The target is a glutathione transferase from Paramuricea clavata: MPVYKLIYFKSRGRGEMIRLAFAAAGVKYEDCRLTREEFEELKASGIVPFDQLPILEVDGKILAKSMTICKYVARETGFAPTESFEVAKADMIVDGIDDLTDKGVQVFIEKDEETKELWVNFA

The starting design is an 87-residue minibinder: MTWKEILKEVREFFAKRKESGRLPDYDDILDLVEKVAKSKGLGYVVFVLAQFFDELSDDDDDDDDEDFDYAFRIIIKFLEKFIKIAP

In silico complex, binder last:
């Protein structure tokens, strides 16, 4: 079994789907929660691929991007589809949710009904 | 879990929020995820959705239930559309 270390902040945020994946699978991992200062130090060390958290260490190897990490953990633990097209459909949906999340935040800020209608029809 | 089951669970999650009159808490998020653990399949889609719903409910500036309900409705319509084209 690989040794997993998830590096993120104390908050749930973009790390939470990964924590949920590990919990649902019953897989042991180190939940490493950094302060902002600790993140700046880690970033200065050069090991953070996109200068962003989360990152996952898998037997010392670094994987970045929260969605990529979640998909990897899900595949390793049986929470991902096994058929190629079903994998693509799942990827399509979660990518769509990620895009819609950004637009959904905009709709919250802009309470103009006309703008909300455009966003509803986006999907 | 299948796509139709995911949609059913999301609809129930929204209905539970409407019935309670409160924003979802983390126990509601965990309950949604627990259902995934019983039927693996498309489980990671639910992890992504659970994080999305958790972030929507955790915003200190977001006390307007209508805005949260609107975001949930967008997700439901999104899932319905994808289920239609990719059954």
């Amino acid at each position: 079994m690989p040794v997993y270390k998830l590096i993120y902040f104390k908050s749930r945020g973009r790390g939470e789907m990964i924590r949920l994946a590990f919990a649902a699978a019953g897989v042991k991992y180190e939940d490493c929660r950094l302060t902002r200062e600790e993140f700046e130090e880690l970033k200065a060390s050069g090991i953070v691929p996109f200068d962003q958290l989360p990152i996952l260490e898998v037997d010392g190897k670094i994987l970045a991007k929260s969605m990529t990490i979640c998909k990897y953990v899900a595949r390793e633990t049986g929470f991902a589809p096994t058929e190629s097209f079903e994998v693509a459909k799942a990827d399509m949906i979660v990518d769509g949710i990620d895009d819609l999340t950004d637009k959904g935040v905009q709709v919250f800020i802009e309470k103009d009904e006309e703008t909300k209608e455009l966003w509803v029809n986006f999907a | 879990m299948t796509w139709k089951e995911i949609l059913k669970e999301v609809r129930e999650f929204f209905a539970k929020r409407k019935e309670s009159g409160r924003l979802p808490d983390y126990d509601d998020i965990l309950d949604l995820v627990e259902k995934v653990a019983k039927s693996k399949g498309l489980g990671y889609v639910v992890f992504v959705l659970a994080q999305f719903f958790d972030e929507l409910s955790d915003d200190d500036d977001d006390d307007d239930d209508e805005d949260f309900d609107y975001a949930f409705r967008i997700i439901i319509k999104f899932l319905e559309k994808f289920i239609k084209i990719a059954p």

The site is mostly helical. Binder helix 3 runs through its middle, setting Phe47 in a hydrophobic pocket around target Leu20, Ala21, Cys70 and Phe79, while helix 4 covers target Ile93, Leu100 and Phe108. Charged target residues such as Arg12, Glu16 and Lys89 border these greasy surfaces.

All structures and binding effects described here come from computation, and none has been measured. Each variant makes one or two swaps in the current lead, the best design so far, and is compared with it.

## Variant 1: V36T

V36T is predicted to strengthen binding, and the variant becomes the current lead. In binder helix 2, Val36 rests against target Phe79, whereas the similarly sized but more polar threonine has no lasting target contact. The benefit may be indirect: binder Trp3 gains a hydrogen bond to target Glu86, and binder Tyr26 trades its hydrogen bond with target Glu16 for one with the Arg19 backbone.

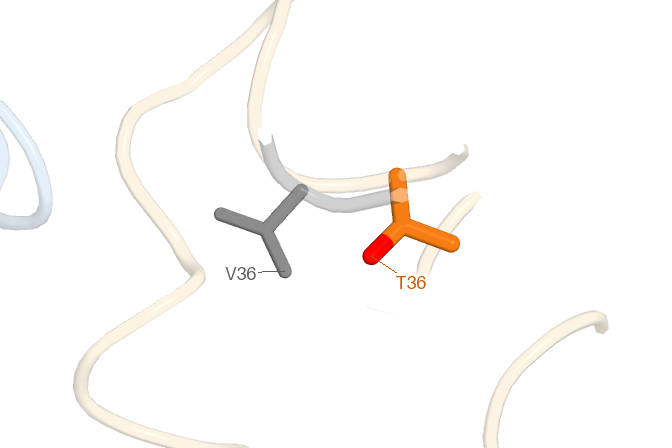
V36T, with the old side chain gray and the new one orange; target residues, blue in other close-ups, are too distant to be drawn. Dashes in these pictures mark polar contacts in a single prediction; the text goes by what most predictions agree on, which may be fewer bonds.

## Variant 2: Y26K/F47L

Y26K/F47L is predicted to weaken binding and is set aside. Lysine at binder position 26 still touches target Leu20 but loses the bond to the Arg19 backbone. Binder Leu47 stays in the pocket without reaching target Met17, Ala24 or Phe79, and the pose shifts. Losing either aromatic ring could contribute.

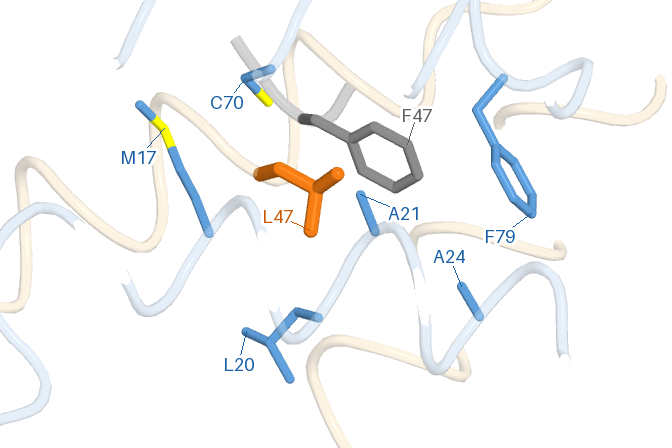
F47L among target Met17, Leu20, Ala21, Ala24, Cys70 and Phe79.

## Variant 3: G41P

Predicted binding is far weaker with G41P. Binder Gly41 sits in the loop before helix 3, grazing the target from Gly78 to Pro81. The variant cannot be placed reliably on the target, so its contacts are unknown. Glycine allows backbone angles that proline forbids, and this turn may need them.

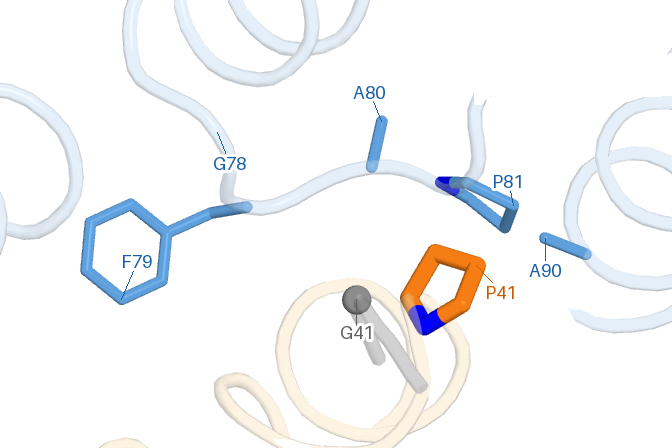
G41P laid onto the earlier pose, beside target Gly78, Phe79, Ala80 and Pro81.

## Variant 4: Y26N/L42K

The pair Y26N/L42K weakens predicted binding. Binder Tyr26 lies against target Leu20 and Ala23, but the shorter asparagine only brushes target Arg12, and neighboring binder Ile29 and Leu30 lose hydrophobic contacts. Binder position 42, at the start of helix 3, is marginal as either leucine or lysine. A loosened helix 2 is a plausible cause, though the swaps are not tested separately.

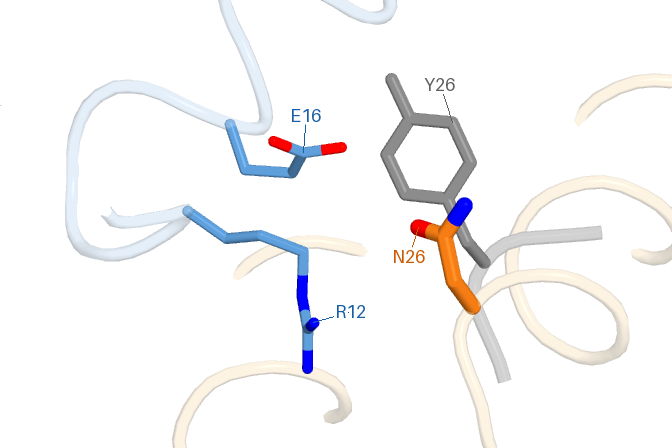
Y26N overlaid in the new pose, near target Arg12 and Glu16.

## Variant 5: L56M/K77L

With L56M/K77L, binding is expected to weaken. Leu56 in binder helix 3 meets target Gly104, Val105 and Phe108, while the more flexible methionine hardly reaches Val105. In binder helix 4, Lys77 donates hydrogen bonds to the backbone of target Val120 and Asn121, which a leucine side chain cannot do. Both losses may matter.

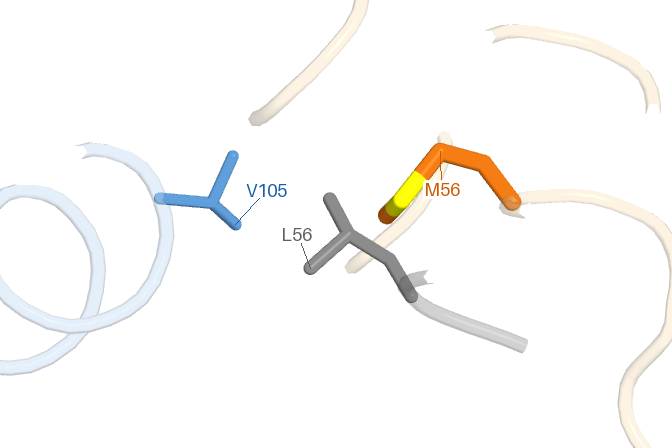
L56M overlaid in the new pose, next to target Val105.

## Variant 6: V48I/L49I

V48I/L49I is predicted to weaken binding. In the middle of binder helix 3, Ile48 keeps valine's contacts with target Met67, Val94 and Ile97 and adds Met17 and Cys70. Binder position 49 stays against target Ile97. Touching more of the target need not mean fitting it better: the extra bulk or altered branching may strain an already snug region.

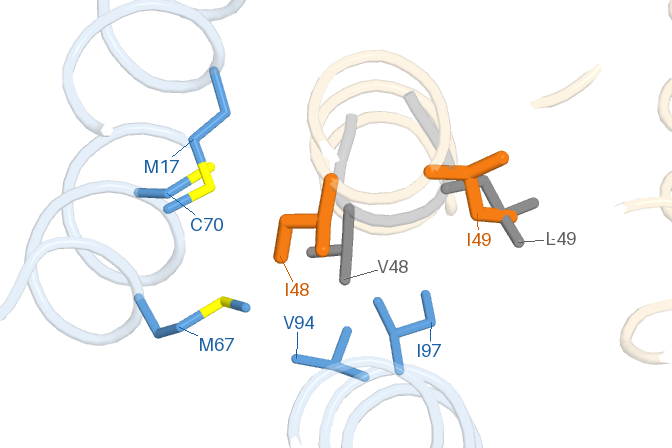
V48I/L49I against target Met17, Met67, Cys70, Val94 and Ile97.

## Variant 7: L49V/F52Y

Modelled binding weakens with L49V/F52Y. The shorter binder Val49 nearly loses touch with target Ile97. Binder Tyr52 keeps target Thr101 and picks up Ile97, but gives up phenylalanine's contacts with Leu100 and Trp119. The added hydroxyl may suit that hydrophobic patch poorly, although the trimmed leucine could equally be responsible.

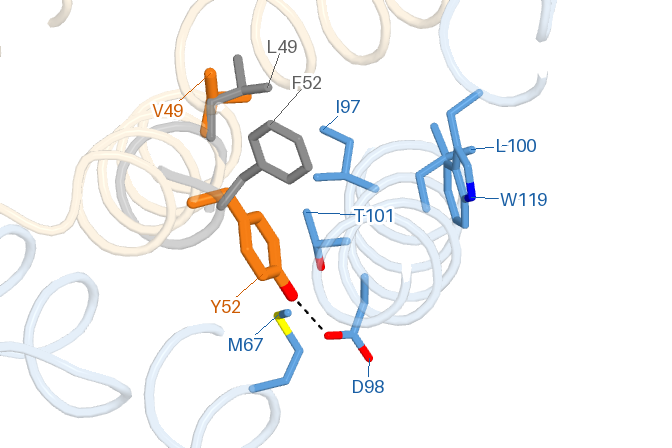
L49V/F52Y with target Ile97, Leu100, Thr101 and Trp119.

## Variant 8: I74W

The single swap I74W is predicted to weaken binding. Ile74 in binder helix 4 nestles among target Leu100, Trp119, Val120 and Ala123. Tryptophan retains Leu100 and Trp119 but exchanges the others for target Ile109 and Thr115, and nearby binder Tyr70 parts from target Lys116. The large ring probably does not fit the space that isoleucine fills.

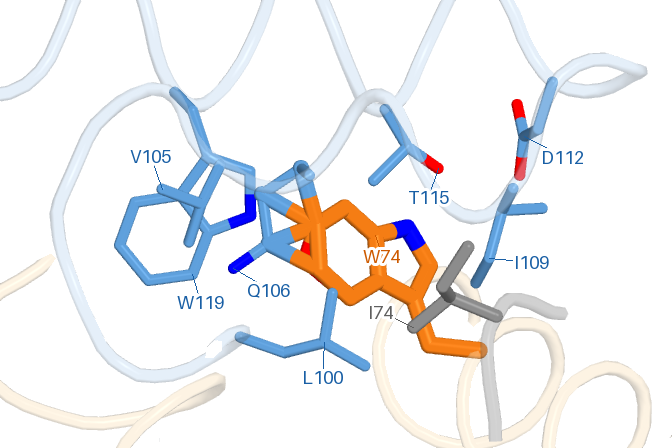
I74W near target Leu100, Ile109, Thr115 and Trp119.

## Variant 9: W3R

W3R brings a large drop in predicted binding. Trp3 in binder helix 1 hydrogen-bonds to target Glu86 and spreads its ring over Lys89, Ala90 and Ile93. No trustworthy pose emerges with arginine, so any explanation is tentative, but a flexible, charged side chain seems a poor substitute for this broad hydrophobic cover.

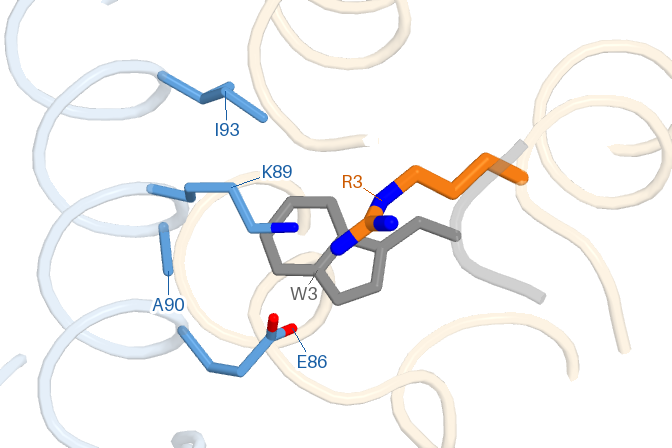
W3R laid onto the earlier pose, by target Glu86, Lys89, Ala90 and Ile93.

## Variant 10: F47I/E55W

F47I/E55W is expected to weaken binding. Binder Ile47 reaches target Met17, Leu20 and Ala21 but leaves Ala24, Cys70 and Phe79. Farther along helix 3, binder Glu55 forms a salt bridge with target Arg14, whereas tryptophan merely skims target Thr101. The pose shifts, perhaps because the helix loses support in both places.

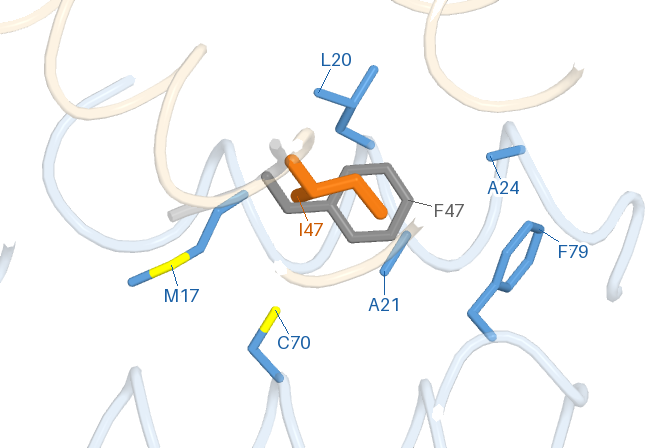
F47I within the pocket of target Met17, Leu20, Ala21, Ala24, Cys70 and Phe79.

## Variant 11: W3E/F47V

Computed binding falls sharply with W3E/F47V. Binder Glu3 forms a salt bridge with target Lys89, but it also sits near the like-charged Glu86 and lacks tryptophan's hydrophobic face. In the pocket, the small binder Val47 reaches only target Met17. The new charge pair evidently cannot make up for both missing rings.

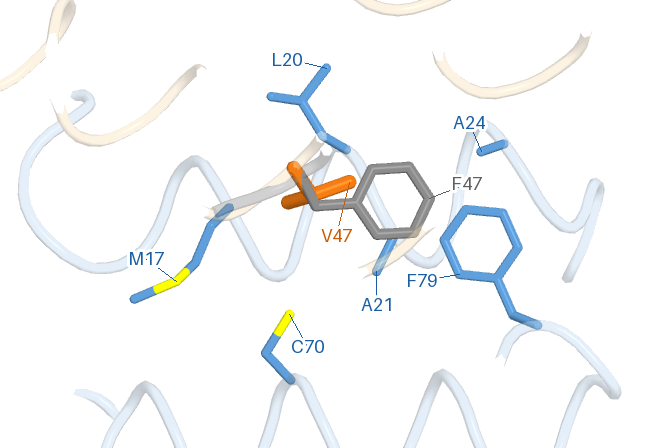
F47V with target Met17, Leu20, Ala21, Ala24, Cys70 and Phe79.

## Variant 12: F82M

F82M leaves predicted binding essentially unchanged, so the current lead still carries only V36T. Near the end of binder helix 4, Phe82 touches target Met92 and Ile93, and methionine keeps just Ile93. A flexible hydrophobic side chain appears to be sufficient here.

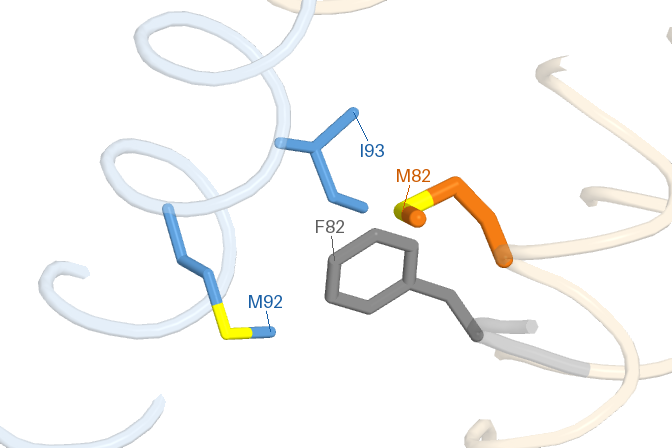
F82M beside target Met92 and Ile93.

## Variant 13: D54P/F78A

D54P/F78A is predicted to weaken binding greatly. Proline removes the salt bridge between binder Asp54 and target Arg12 and, lacking a backbone NH, may distort helix 3. In helix 4, binder Phe78 covers target Ile93, Gly96, Ile97 and Leu100, while alanine scarcely reaches Leu100. Either change could be costly.

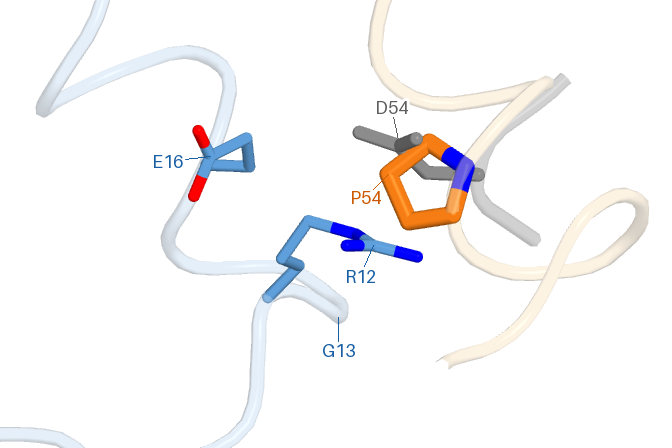
D54P near target Arg12, Gly13 and Glu16.

## Variant 14: F47I/F52Q

Much weaker binding is predicted for F47I/F52Q. Binder Ile47 again fills only part of its pocket, and the pose moves. Binder Gln52 gains hydrogen bonds to target Asp98 and Thr101 but loses Leu100 and Trp119. Polar groups must shed water to pair up, which may be why these bonds fail to repay the lost hydrophobic contact.

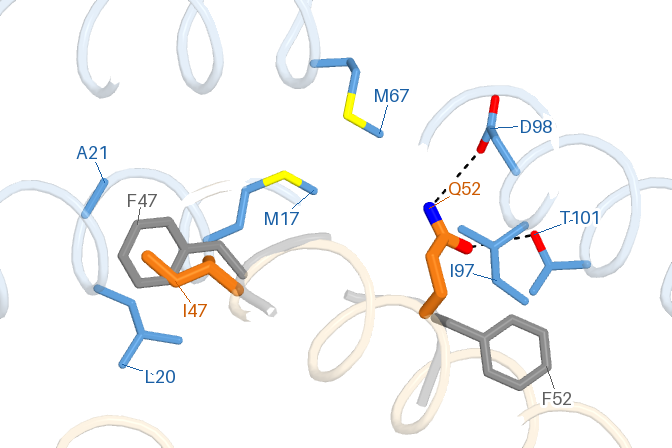
F47I/F52Q with target Met17, Leu20, Ala21, Ile97, Asp98 and Thr101.

## Variant 15: E55R/D59A

E55R/D59A is predicted to strengthen binding, and both helix 3 swaps join V36T in the current lead. Binder Arg55 gives up glutamate's salt bridge with target Arg14, now a like-charged neighbor, but forms one with target Asp102 and reaches Val105. Binder Asp59 has no stable partner, whereas alanine settles against target Val105. Binder Asp60 also pairs with target Lys111. The new charge pairs and added cover of Val105 probably outweigh the repulsion, though neither swap can be credited alone.

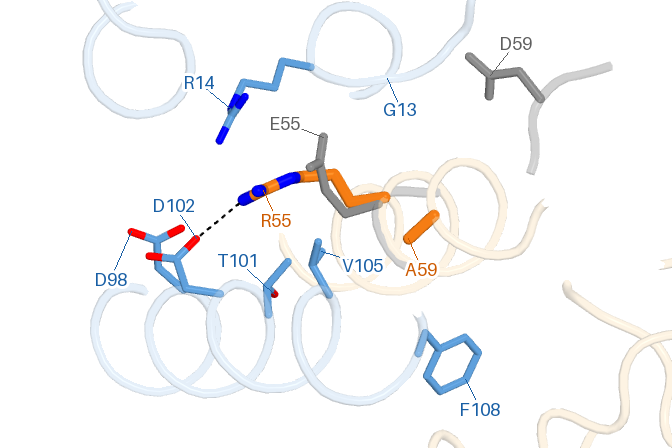
E55R/D59A facing target Arg14, Thr101, Asp102 and Val105.

## Variant 16: F47V/I74L

With F47V/I74L, modelled binding is far weaker. Binder Val47 touches target Met17, Leu20 and Phe79 but loses Ala21, Ala24 and Cys70. Binder Leu74 holds target Leu100 and Val120 while letting go of Trp119 and Ala123. Both swaps preserve hydrophobicity, which suggests that size and shape matter too.

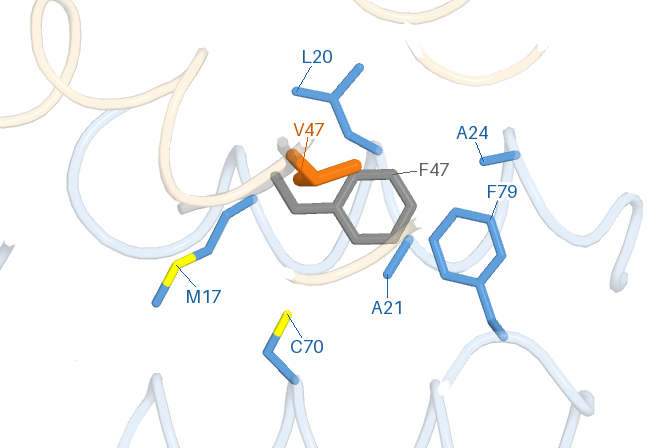
F47V amid target Met17, Leu20, Ala21, Ala24, Cys70 and Phe79.

## Variant 17: Y26D/F82M

Predicted binding strengthens with Y26D/F82M, and both swaps enter the current lead. Binder Asp26 loses tyrosine's contact with target Ala23, keeps Glu16 and Leu20, and adds a salt bridge to Arg12, despite the like charge of Glu16. Binder Met82 again retains only target Ile93.

Because F82M alone is neutral in an earlier lead, Y26D is the likelier source of the gain. Lysine and asparagine, tried at this position alongside other swaps, cannot form that salt bridge.

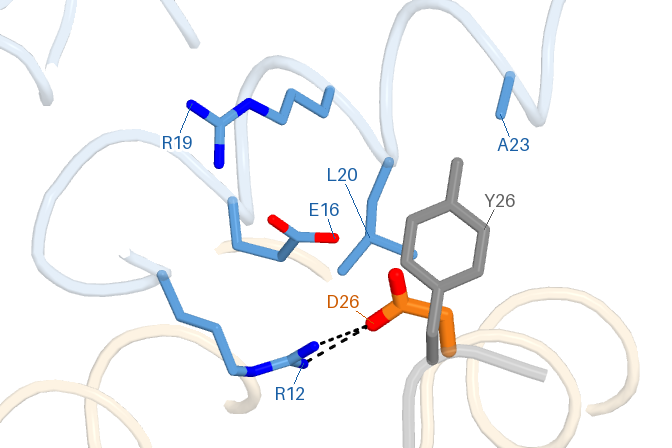
Y26D beside target Arg12, Glu16, Arg19, Leu20 and Ala23.

## Variant 18: G41P/D60V

G41P/D60V is expected to weaken binding severely. Both binder loop positions keep their contacts, Pro41 lightly with target Gly78 to Pro81 and Val60 with target Phe108, so these do not explain the drop. Since G41P alone is also very damaging, backbone restriction by proline is the main suspect.

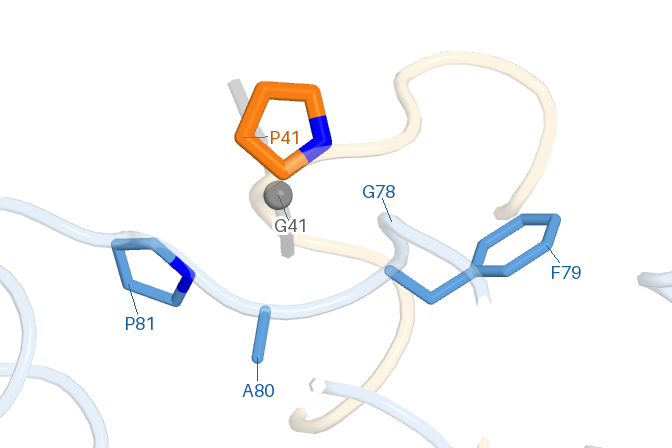
G41P alongside target Gly78, Phe79, Ala80 and Pro81.

## Variant 19: L42Y/I74W

L42Y/I74W greatly weakens predicted binding, and the current lead stands. Binder Tyr42 replaces a glancing contact with target Phe79 by a hydrogen bond to Glu86. Binder Trp74 keeps target Leu100 and Ala123 but trades Trp119 and Val120 for Lys103 and Gly104. I74W is unfavorable by itself and probably contributes, while the share of L42Y is unknown.

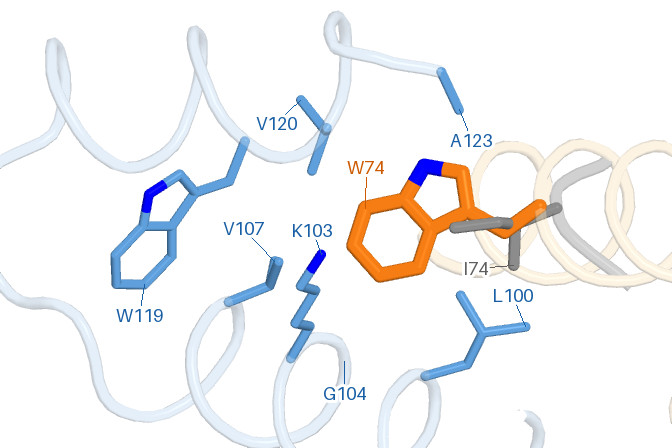
I74W among target Leu100, Lys103, Gly104, Trp119, Val120 and Ala123.

## The resulting design

The best design overall is variant 17, which carries Y26D/V36T/E55R/D59A/F82M. It is predicted to bind far more strongly than the starting design, with a confidently modelled interface.

Its sequence is: MTWKEILKEVREFFAKRKESGRLPDDDDILDLVEKTAKSKGLGYVVFVLAQFFDRLSDADDDDDDEDFDYAFRIIIKFLEKMIKIAP

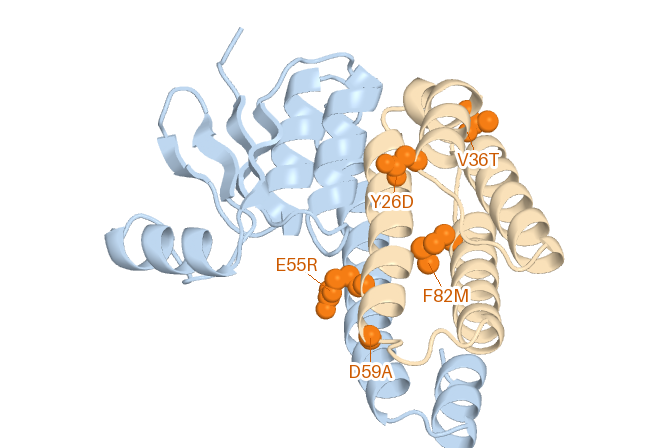
The whole final complex, with the target pale blue, the binder pale orange and the side chains changed from the start as orange spheres.

## What this target wants

The predictions favor a closely fitted hydrophobic core. On the binder, that means Phe47 in the pocket around target Leu20 and Cys70, Trp3 over target Ala90 and Ile93, and Phe52, Ile74 and Phe78 around target Leu100. Binder Tyr44, Val48, Leu49 and Leu56 extend this surface, and position 82 accepts phenylalanine or methionine. Every variant that shrinks Phe47 fares worse, though each carries a second swap.

Around the core, the predictions favor complementary charges: binder Asp26 and Asp54 toward target Arg12, and binder Arg55 toward target Asp102, together with a small nonpolar residue at binder position 59 against target Val105. Threonine is preferred to valine at binder position 36, apparently for indirect reasons.

The clearest things to avoid in the binder are proline at position 41, arginine at 3 and tryptophan at 74. The paired swaps also argue against replacing core aromatic rings with smaller or polar side chains, even when a new hydrogen bond or salt bridge appears in return.